Interviewer: A phenylalanine on a target helix, flanked by an arginine and an aspartate, marks this site on thiamine diphosphokinase from Bacillota.

The target sequence is: MKCVIMANGEYGRIDLYHHLFSNADVVLCADGGANYAFAMGVVPSMIIGDLDSIRPEVREYFTAKQVEMRKYPRRKDYTDTQLALSIANRFDADEIVLLGTLGKRLDHTLANIFSGLEMARQGIRIMHYSPECVVYLVTKNIVFEGCQGDLVSVLALSEEAQGVYEKGFEYQVEDIVMNLENPYGISNVLTAKSGEVSVKKGVLAVFHYPQEISSPFTE

Our helical, 63-residue minibinder starts as: MTLEERAKRTKEALARAQAFVGKYRDKIHSDADIRAVSRKAKERGINLVYAVTFAEQALEENQ

Folding the sequences together gives this model.
């Protein structure tokens, strides 16, 4: 069960997202995320939130398509990302791709990444995607495709991460311990067409910066 | 394709999901039961939004 969550953050070039939907069983839009689904020609399975950021023409279009819309009051103690994750859990998702959750507001980006930690510890695969940066929450291992020269950073998201391995990279990383409070040597460089990062105990965030992004804001 | 054809498919999908969840209605007492219904619905090609929605209603009624 693959769920794609479209939050109301920054997407950049919307034509760089189409490959993410081909295997999606459920597409959830959080509030104004529906505007981006509309721009991409994607019909969501459900739109959730207070529904006040959705443009009138987009709301009308998805209403005519009989898309389920669930209005939730704005809450100070829950984020839209947390709400969407809880709904994805009810669908029995084992893979969740979050879009529009990585952006210029670092506090929002961190909160979005942290919101998936409990589900990641339960064995749910969680990925935040943007064309410029892909973030994986890793509790066991991740294998991902890229290009030689791609920058990859690994951070502990638990107090301690034990048995960390990084395969397919310039710097050899074999059975190290990473600490939340002492993030030494987090950066590496992909030397192959794929990389693998694994951890025996704890949680990692793996940041992949694809080098081959044609300027998404080409003039 | 046509508005009439789309409306008919929607009505059929809704009825199929309602009948499917109805078989498990008395057994839905937790979020874990809703997840199990969703998994079964996917296996049978039943609309997931409709199945989960009916399962959520059953959970509320059984509480």
């Amino acid at each position: 069960m693959k769920c794609v969550i479209m939050a109301n953050g920054e997407y950049g070039r919307i034509d760089l997202y189409h490959h993410l939907f081909s295997n999606a069983d459920v597409v959830l839009c959080a509030d104004g995320g529906a505007n981006y689904a509309f721009a991409m020609g994607v019909v969501p399975s459900m739109i959730i939130g207070d529904l006040d950021s959705i443009r009138p023409e987009v709301r009308e279009y998805f209403t005519a398509k009989q898309v389920e819309m669930r209005k939730y009051p704005r809450r100070k103690d829950y984020t839209d990302t947390q709400l969407a994750l809880s709904i994805a859990n009810r669908f029995d998702a084992d893979e969740i791709v979050l879009l529009g959750t990585l952006g210029k507001r670092l506090d929002h980006t961190l909160a979005n990444i942290f919101s998936g930690l409990e589900m990641a510890r339960q064995g749910i695969r969680i990925m935040h995607y943007s064309p410029e940066c892909v973030v994986y929450l890793v509790t066991k291992n991740i294998v991902f495709e890229g290009c030689q020269g791609d920058l990859v950073s690994v951070l502990a998201l638990s107090e301690e991460a034990q048995g960390v391995y990084e395969k397919g990279f310039e710097y050899q990383v074999e059975d190290i311990v990473m600490n939340l409070e002492n993030p030494y040597g987090i950066s590496n460089v992909l030397t192959a067409k794929s990389g693998e990062v694994s951890v025996k105990k704890g949680v990692l965030a793996v940041f992949h910066y694809p080098q081959e992004i044609s300027s998404p804001f080409t003039e | 394709m046509t508005l009439e054809e789309r409306a008919k498919r929607t009505k059929e999908a809704l009825a199929r999901a309602q009948a499917f969840v109805g078989k498990y209605r008395d057994k839905i007492h937790s979020d874990a039961d809703i997840r199990a219904v969703s998994r079964k619905a996917k296996e049978r090609g039943i609309n997931l939004v409709y199945a989960v929605t009916f399962a959520e209603q059953a959970l509320e009624e059984n509480q």

How are its variants judged?

Designer: Every structure and outcome is a computed prediction, with nothing measured in a lab. Each step mutates the template, meaning the best binder design so far, and is compared with it.

Interviewer: Start with Thr10 to Gln, Ser38 to Asp and Leu48 to Met. Thr10 hydrogen-bonds to target Gln66, Ser38 to the backbone of target Phe91, and Leu48 rests against target Met1 and Phe91. Your verdict: tighter, looser or the same?

Designer: Far looser, by prediction, with no reliable placement on the target. Burying a charge beside target Phe91 may be costly, but these mutations can't be judged separately.

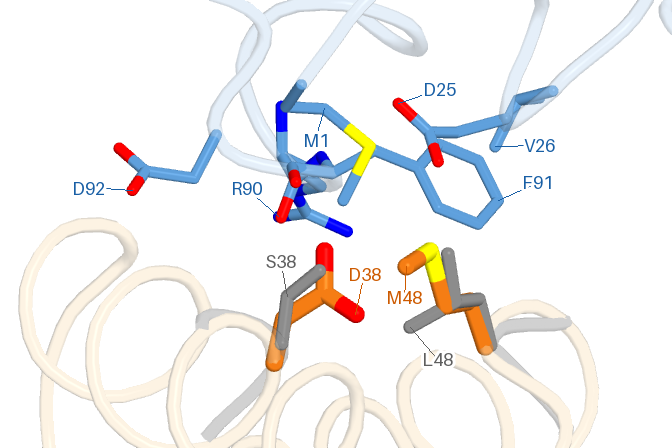
Leu48 to Met and Ser38 to Asp are overlaid on the template's pose, with old side chains gray, new ones orange, and target residues including Met1 and Phe91 blue. Dashes in these pictures mark polar contacts in a single prediction; the description keeps to bonds found in a majority of the models.

Interviewer: Binder Arg35 lies against target Asn89, Arg90 and Asp92. With Arg35 to Tyr, would you expect a stronger or weaker binder?

Designer: Much weaker, and the predicted complex has no clear arrangement. I infer that a broad, rigid ring fits poorly where the flexible arginine lies.

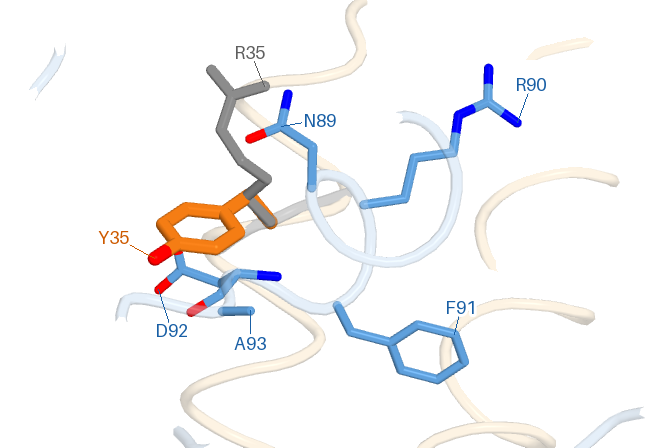
Arg35 to Tyr is overlaid on the template's pose beside target Asn89, Arg90 and Asp92.

Interviewer: Take Ile34 to Glu, Arg35 to Val and Lys42 to Ala. Ile34, like Arg35, touches target Arg90, while Lys42 meets target Met1 and forms a salt bridge with target Asp25. Does the modelled complex tighten or loosen?

Designer: It loosens greatly, leaving no dependable contacts to read. Losing the salt bridge and putting a charge in place of isoleucine could both contribute.

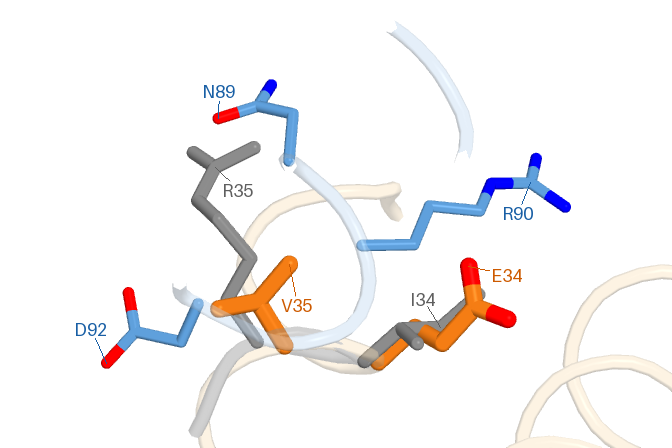
Arg35 to Val and Ile34 to Glu are superimposed on the template's pose near target Asn89, Arg90 and Asp92.

Interviewer: Next come Thr10 to Tyr, Thr53 to Glu and Glu56 to Asp. The threonines hydrogen-bond to target Gln66 and Arg70 respectively, and Glu56 pairs with target Arg70 and Arg90. Tighter, looser or the same?

Designer: Looser in the prediction. Asp56 keeps the salt bridges, but Tyr10 only leans on target Gln66, and Glu53 sits against target Glu68. Binder Ser38 shifts its hydrogen bond to the backbone of target Arg90. Repulsion between the glutamates and loss of the threonine bonds are plausible causes.

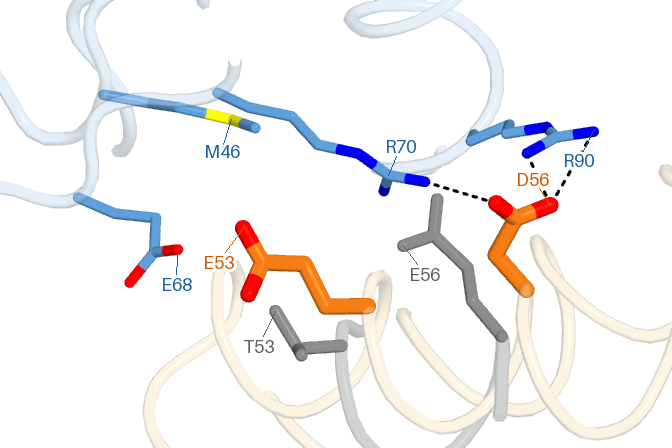
Glu56 to Asp and Thr53 to Glu appear with target Glu68, Arg70 and Arg90.

Interviewer: On the binder's first helix, Arg6 sits near another positive charge, target Lys65. Would Arg6 to Phe make a stronger or weaker binder?

Designer: Neither; predicted binding is comparable. Phe6 lies against target Lys65 and Gln66, and binder Leu48 reaches target Asp25. The like charges apparently cost little, and the template keeps Arg6.

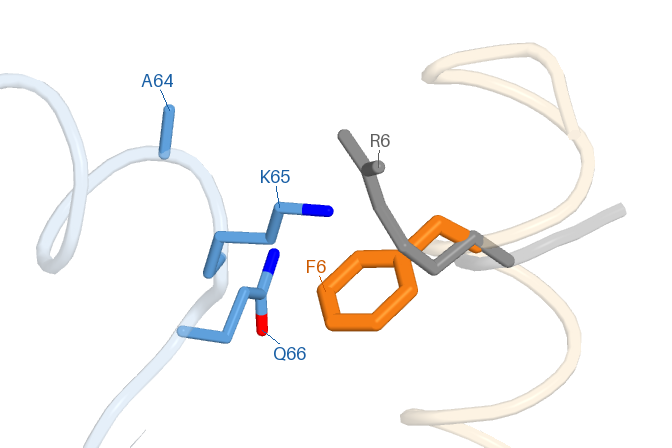
Arg6 to Phe is shown beside target Ala64, Lys65 and Gln66.

Interviewer: Consider Ile34 to Trp, Arg39 to Lys and Glu56 to Asp. Ile34 touches target Arg90, Arg39 pairs with target Asp92, and Glu56 bridges target Arg70 and Arg90. Do these tighten or loosen the complex?

Designer: They loosen the modelled complex sharply, and the binder's position becomes uncertain. The charges are conserved, so I suspect tryptophan's bulk, though the shorter reach of the other replacements may matter.

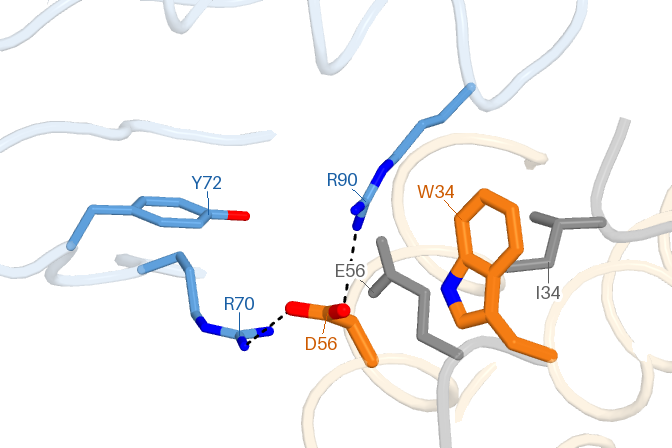
Glu56 to Asp and Ile34 to Trp appear with target Arg70, Tyr72 and Arg90.

Interviewer: What's the verdict on Thr10 to Asn, Asp31 to Tyr and Ile34 to Gln? Thr10 bonds to target Gln66, and Asp31 forms a salt bridge with target Arg90, which Ile34 also touches.

Designer: Predicted binding is far looser, without a trustworthy pose. Target Arg90 is denied both an acidic partner and a hydrophobic neighbour, which may explain it.

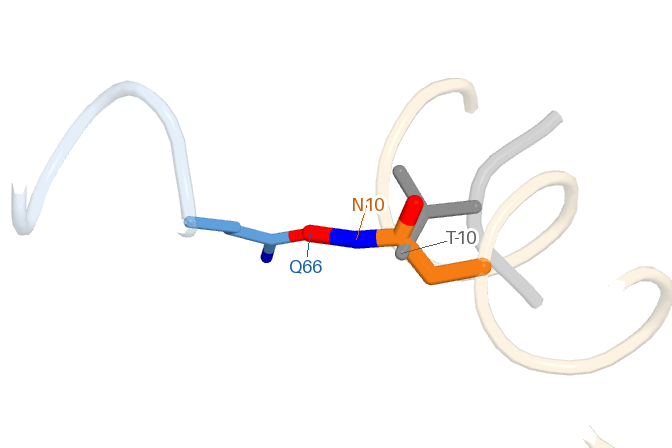
Thr10 to Asn is shown with target Gln66.

Interviewer: Now Arg35 to Pro, Thr53 to Lys and Leu59 to Tyr. Arg35 covers target Asn89, Arg90 and Asp92, Thr53 bonds to target Arg70, and Leu59 grazes target Arg90. Stronger or weaker?

Designer: Neither, as computed, so the template stands. Pro35 still meets target Arg90 and Asp92, Lys53 only brushes target Glu68 and Arg70, and Tyr59 makes no lasting contact. Binder Arg39 and Val52 gain packing against target Asp92 and Arg90 respectively, perhaps offsetting the losses. In this combination, at least, position 35 can do without arginine.

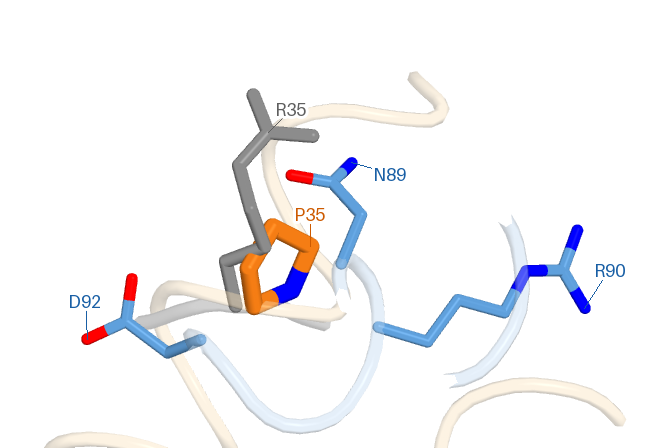
Arg35 to Pro appears beside target Asn89, Arg90 and Asp92.

Interviewer: Asp31 to Trp, alone, replaces a salt-bridge partner of target Arg90. Does the modelled complex tighten or loosen?

Designer: It loosens. Trp31 rests on that arginine, but the bridge is gone, and binder Ile34 and Glu56 stop packing against it. A large ring seems a poor substitute for the negative charge.

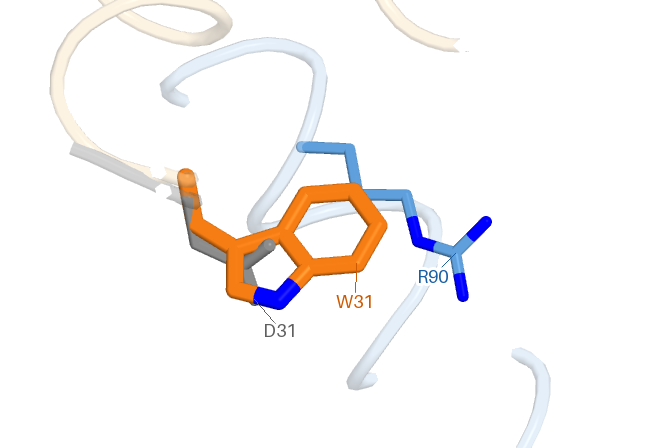
Asp31 to Trp is shown with target Arg90.

Interviewer: Phe54, on the binder's third helix, has no consistent contact with the target. Give a verdict on Phe54 to Leu: tighter, looser or the same?

Designer: Tighter, by prediction, and this becomes the template. Leu54 doesn't engage the target either. Binder Arg6 is no longer close to target Lys65, but the contacts don't really explain the gain. The binder's helices may settle together differently.

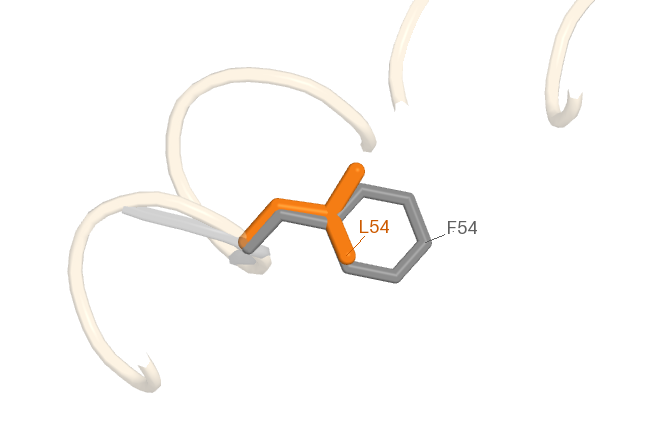
Phe54 to Leu is shown with no target residue near enough to draw.

Interviewer: On that template, take Asp31 to His, Ile34 to Met and Ser38 to Ala. Asp31 and Ile34 meet target Arg90, while Ser38 touches target Phe91 and bonds to its backbone. Stronger or weaker?

Designer: Much weaker in the prediction. Met34 and Ala38 keep their packing partners, but the hydrogen bond disappears and His31 loses hold of target Arg90. Given the result with Trp31, the missing salt bridge probably contributes.

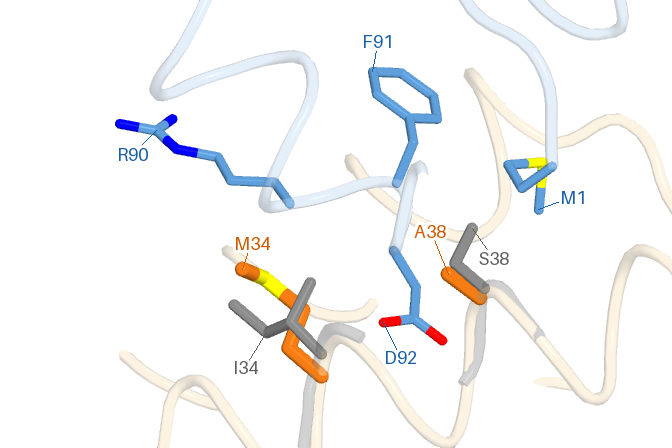
Ser38 to Ala and Ile34 to Met appear with target Arg90 and Phe91.

Interviewer: How about Arg35 to Glu, Ser38 to Lys and Val52 to Ser? Arg35 lies along target Asn89, Arg90 and Asp92, and the others touch target Phe91. Does the complex tighten or loosen?

Designer: The modelled complex loosens greatly, with no settled geometry. Glu35 might repel target Asp92, while a long, charged lysine and a small, polar serine seem poor company for an aromatic ring.

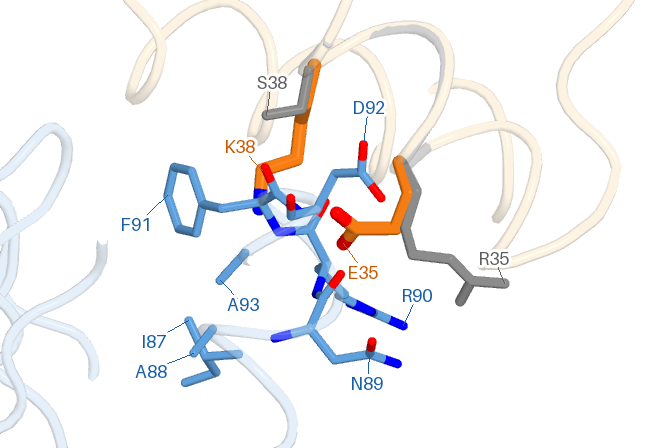
Ser38 to Lys and Arg35 to Glu are overlaid on the template's pose near target Arg90, Phe91 and Asp92.

Interviewer: Asp31 to Glu lengthens the acid paired with target Arg90. Tighter, looser or the same?

Designer: About the same, as predicted. Glu31 keeps the salt bridge and adds packing against that arginine, while binder Arg6 is again near target Lys65. Charge appears to matter more than length here. The template retains Asp31.

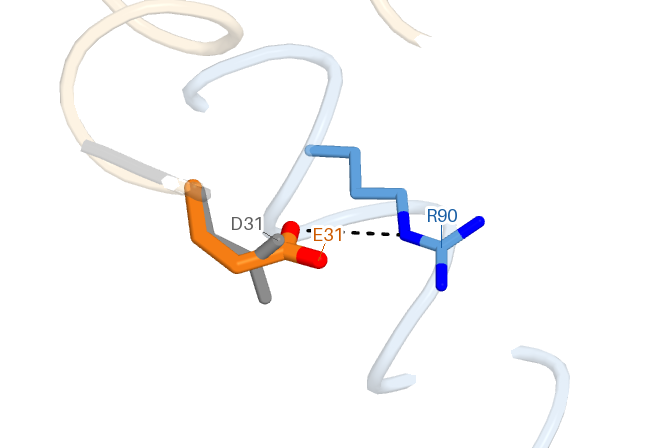
Asp31 to Glu is shown beside target Arg90.

Interviewer: In this template, Leu59 has no persistent target contact. Would you call Leu59 to Phe stronger or weaker?

Designer: Neither; the computed binding is comparable, so Leu59 stays. Phe59 just skims target Arg90, suggesting that this position is too peripheral to contribute much.

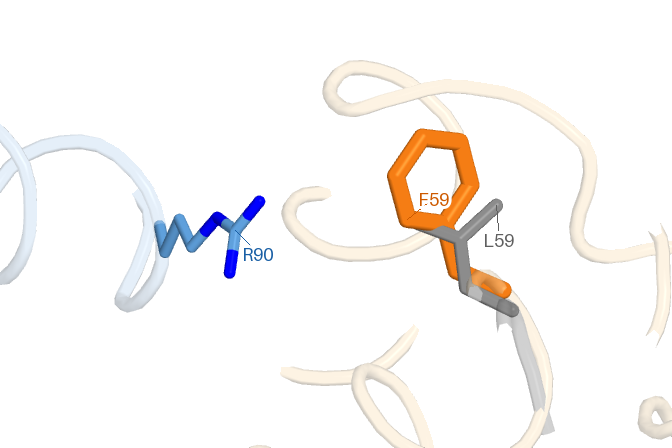
Leu59 to Phe appears with target Arg90.

Interviewer: Take Asp31 to Ala, Leu48 to Glu and Val49 to Met. Asp31 pairs with target Arg90, Leu48 touches target Met1 and Phe91, and Val49 sits among target Ser45, Glu68 and Phe91. Do they tighten or loosen the modelled complex?

Designer: They loosen it severely, and no placement is convincing. Besides removing a salt bridge, this step puts an acid against hydrophobic target residues. Either could hurt, as could methionine's length.

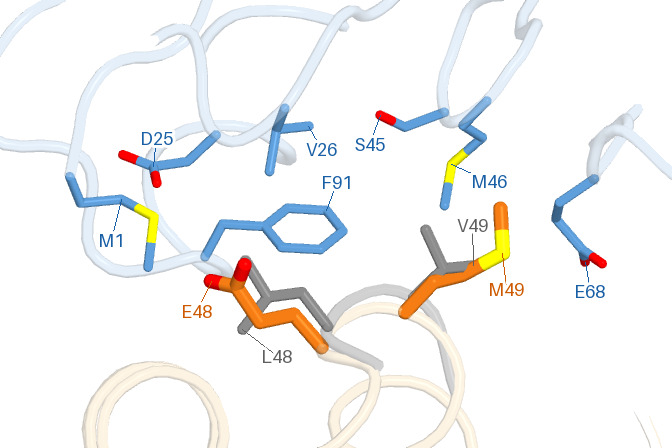
Val49 to Met and Leu48 to Glu are superimposed on the template's pose near target Met1, Ser45, Glu68 and Phe91.

Interviewer: Now Phe20 to Leu, Ser38 to Val and Val52 to Leu. Phe20 has no regular target partner. Ser38 and Val52 both touch target Phe91, with the serine bonding to its backbone. Your verdict?

Designer: Tighter in the prediction, and all three enter the template. Val38 gives up the hydrogen bond but stays against target Phe91, and Leu52 spans target Phe91 and Arg90. Binder Asp31 adds packing on that arginine, while Leu20 remains outside the interface. A fuller hydrophobic cover for the ring is a likely reason, though no single mutation can take the credit.

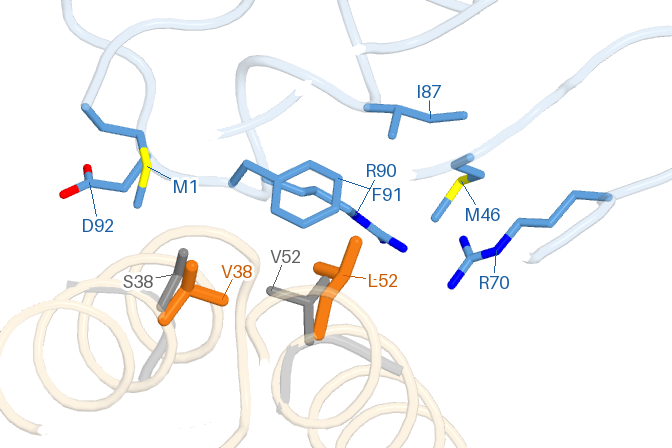
Ser38 to Val and Val52 to Leu appear with target residues including Arg90 and Phe91.

Interviewer: From there, consider Arg6 to Gln, Val49 to His and Leu52 to Tyr. Arg6 has no stable contact now, Val49 meets target Ser45, Glu68 and Phe91, and Leu52 meets target Arg90 and Phe91. Stronger or weaker?

Designer: Much weaker, as modelled. His49 hydrogen-bonds to target Glu68 but leaves target Ser45 and Phe91. Tyr52 adds target Met46 to its contacts, binder Glu56 loses its packing against target Arg90, and Gln6 stays unengaged. These larger, more polar rings may disturb the fit despite their new contacts.

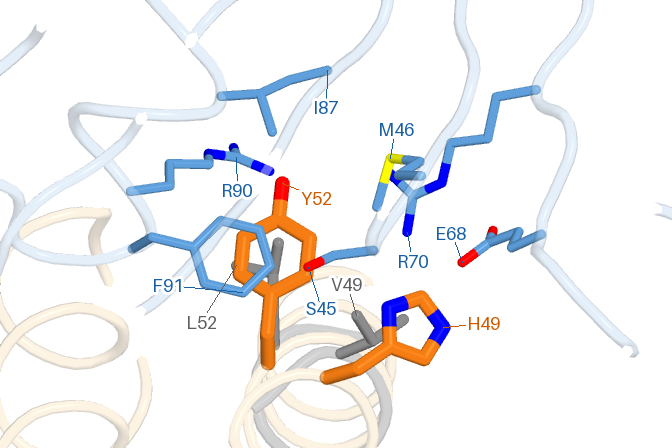
Leu52 to Tyr and Val49 to His are shown with target Met46, Glu68, Arg90 and Phe91.

Interviewer: And Asp31 to Leu, Arg35 to Tyr and Val49 to Ile? Asp31 and Arg35 both engage target Arg90, and Val49 touches target Ser45, Glu68 and Phe91. Does the complex tighten or loosen?

Designer: It loosens greatly in the prediction, leaving the pose unresolved. Replacing the acid at 31 and introducing Tyr35 each fare poorly in single mutations, so both are suspects. That tells us little about Ile49 itself.

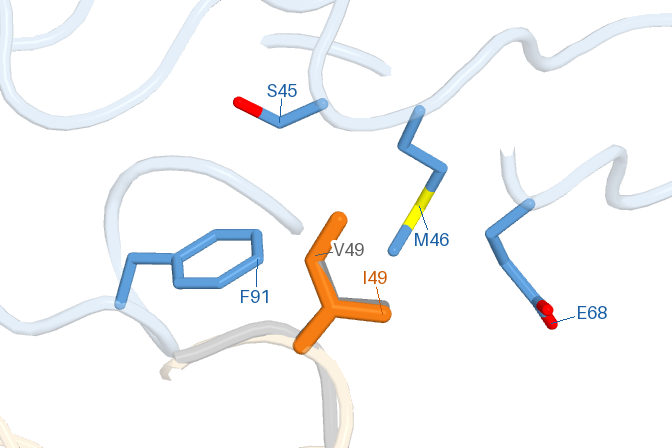
Val49 to Ile is overlaid on the template's pose beside target Ser45, Met46, Glu68 and Phe91.

Interviewer: Which design ranks best overall?

Designer: The one carrying Phe20 to Leu, Ser38 to Val, Val52 to Leu and Phe54 to Leu. Its predicted binding is far better than the start's, and its interface is modelled with confidence.

Its sequence is: MTLEERAKRTKEALARAQALVGKYRDKIHSDADIRAVVRKAKERGINLVYALTLAEQALEENQ

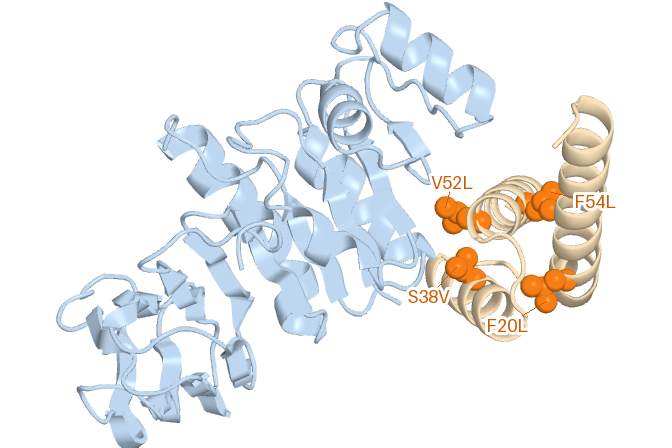
The whole final complex shows the target in pale blue and the binder in pale orange, with side chains that differ from the start as orange spheres.

Interviewer: So what does this target want from a binder?

Designer: The predictions favor aliphatic side chains around target Phe91, supplied from the binder's second and third helices by Val38, Leu48, Val49 and Leu52. For target Arg90, they favor an acid at binder position 31, either Asp or Glu, with Ile34 and Arg35 alongside and Glu56 bridging to both target Arg90 and Arg70. Away from the interface, they prefer leucine to phenylalanine at 54.

Around the rim, the best design pairs Arg39 with target Asp92 and Lys42 with target Asp25, while Thr10 and Thr53 hydrogen-bond to target Gln66 and Arg70. None of those is mutated alone, so their individual worth is uncertain. Binder positions 6 and 59 seem tolerant.

The predictions argue against losing the acid at 31 or placing tyrosine at 35. Less directly, through combined mutations, they also discourage charges at 38 or 48, polar or bulky replacements at 34, polar rings at 49 and 52, and an acid at 53 facing target Glu68.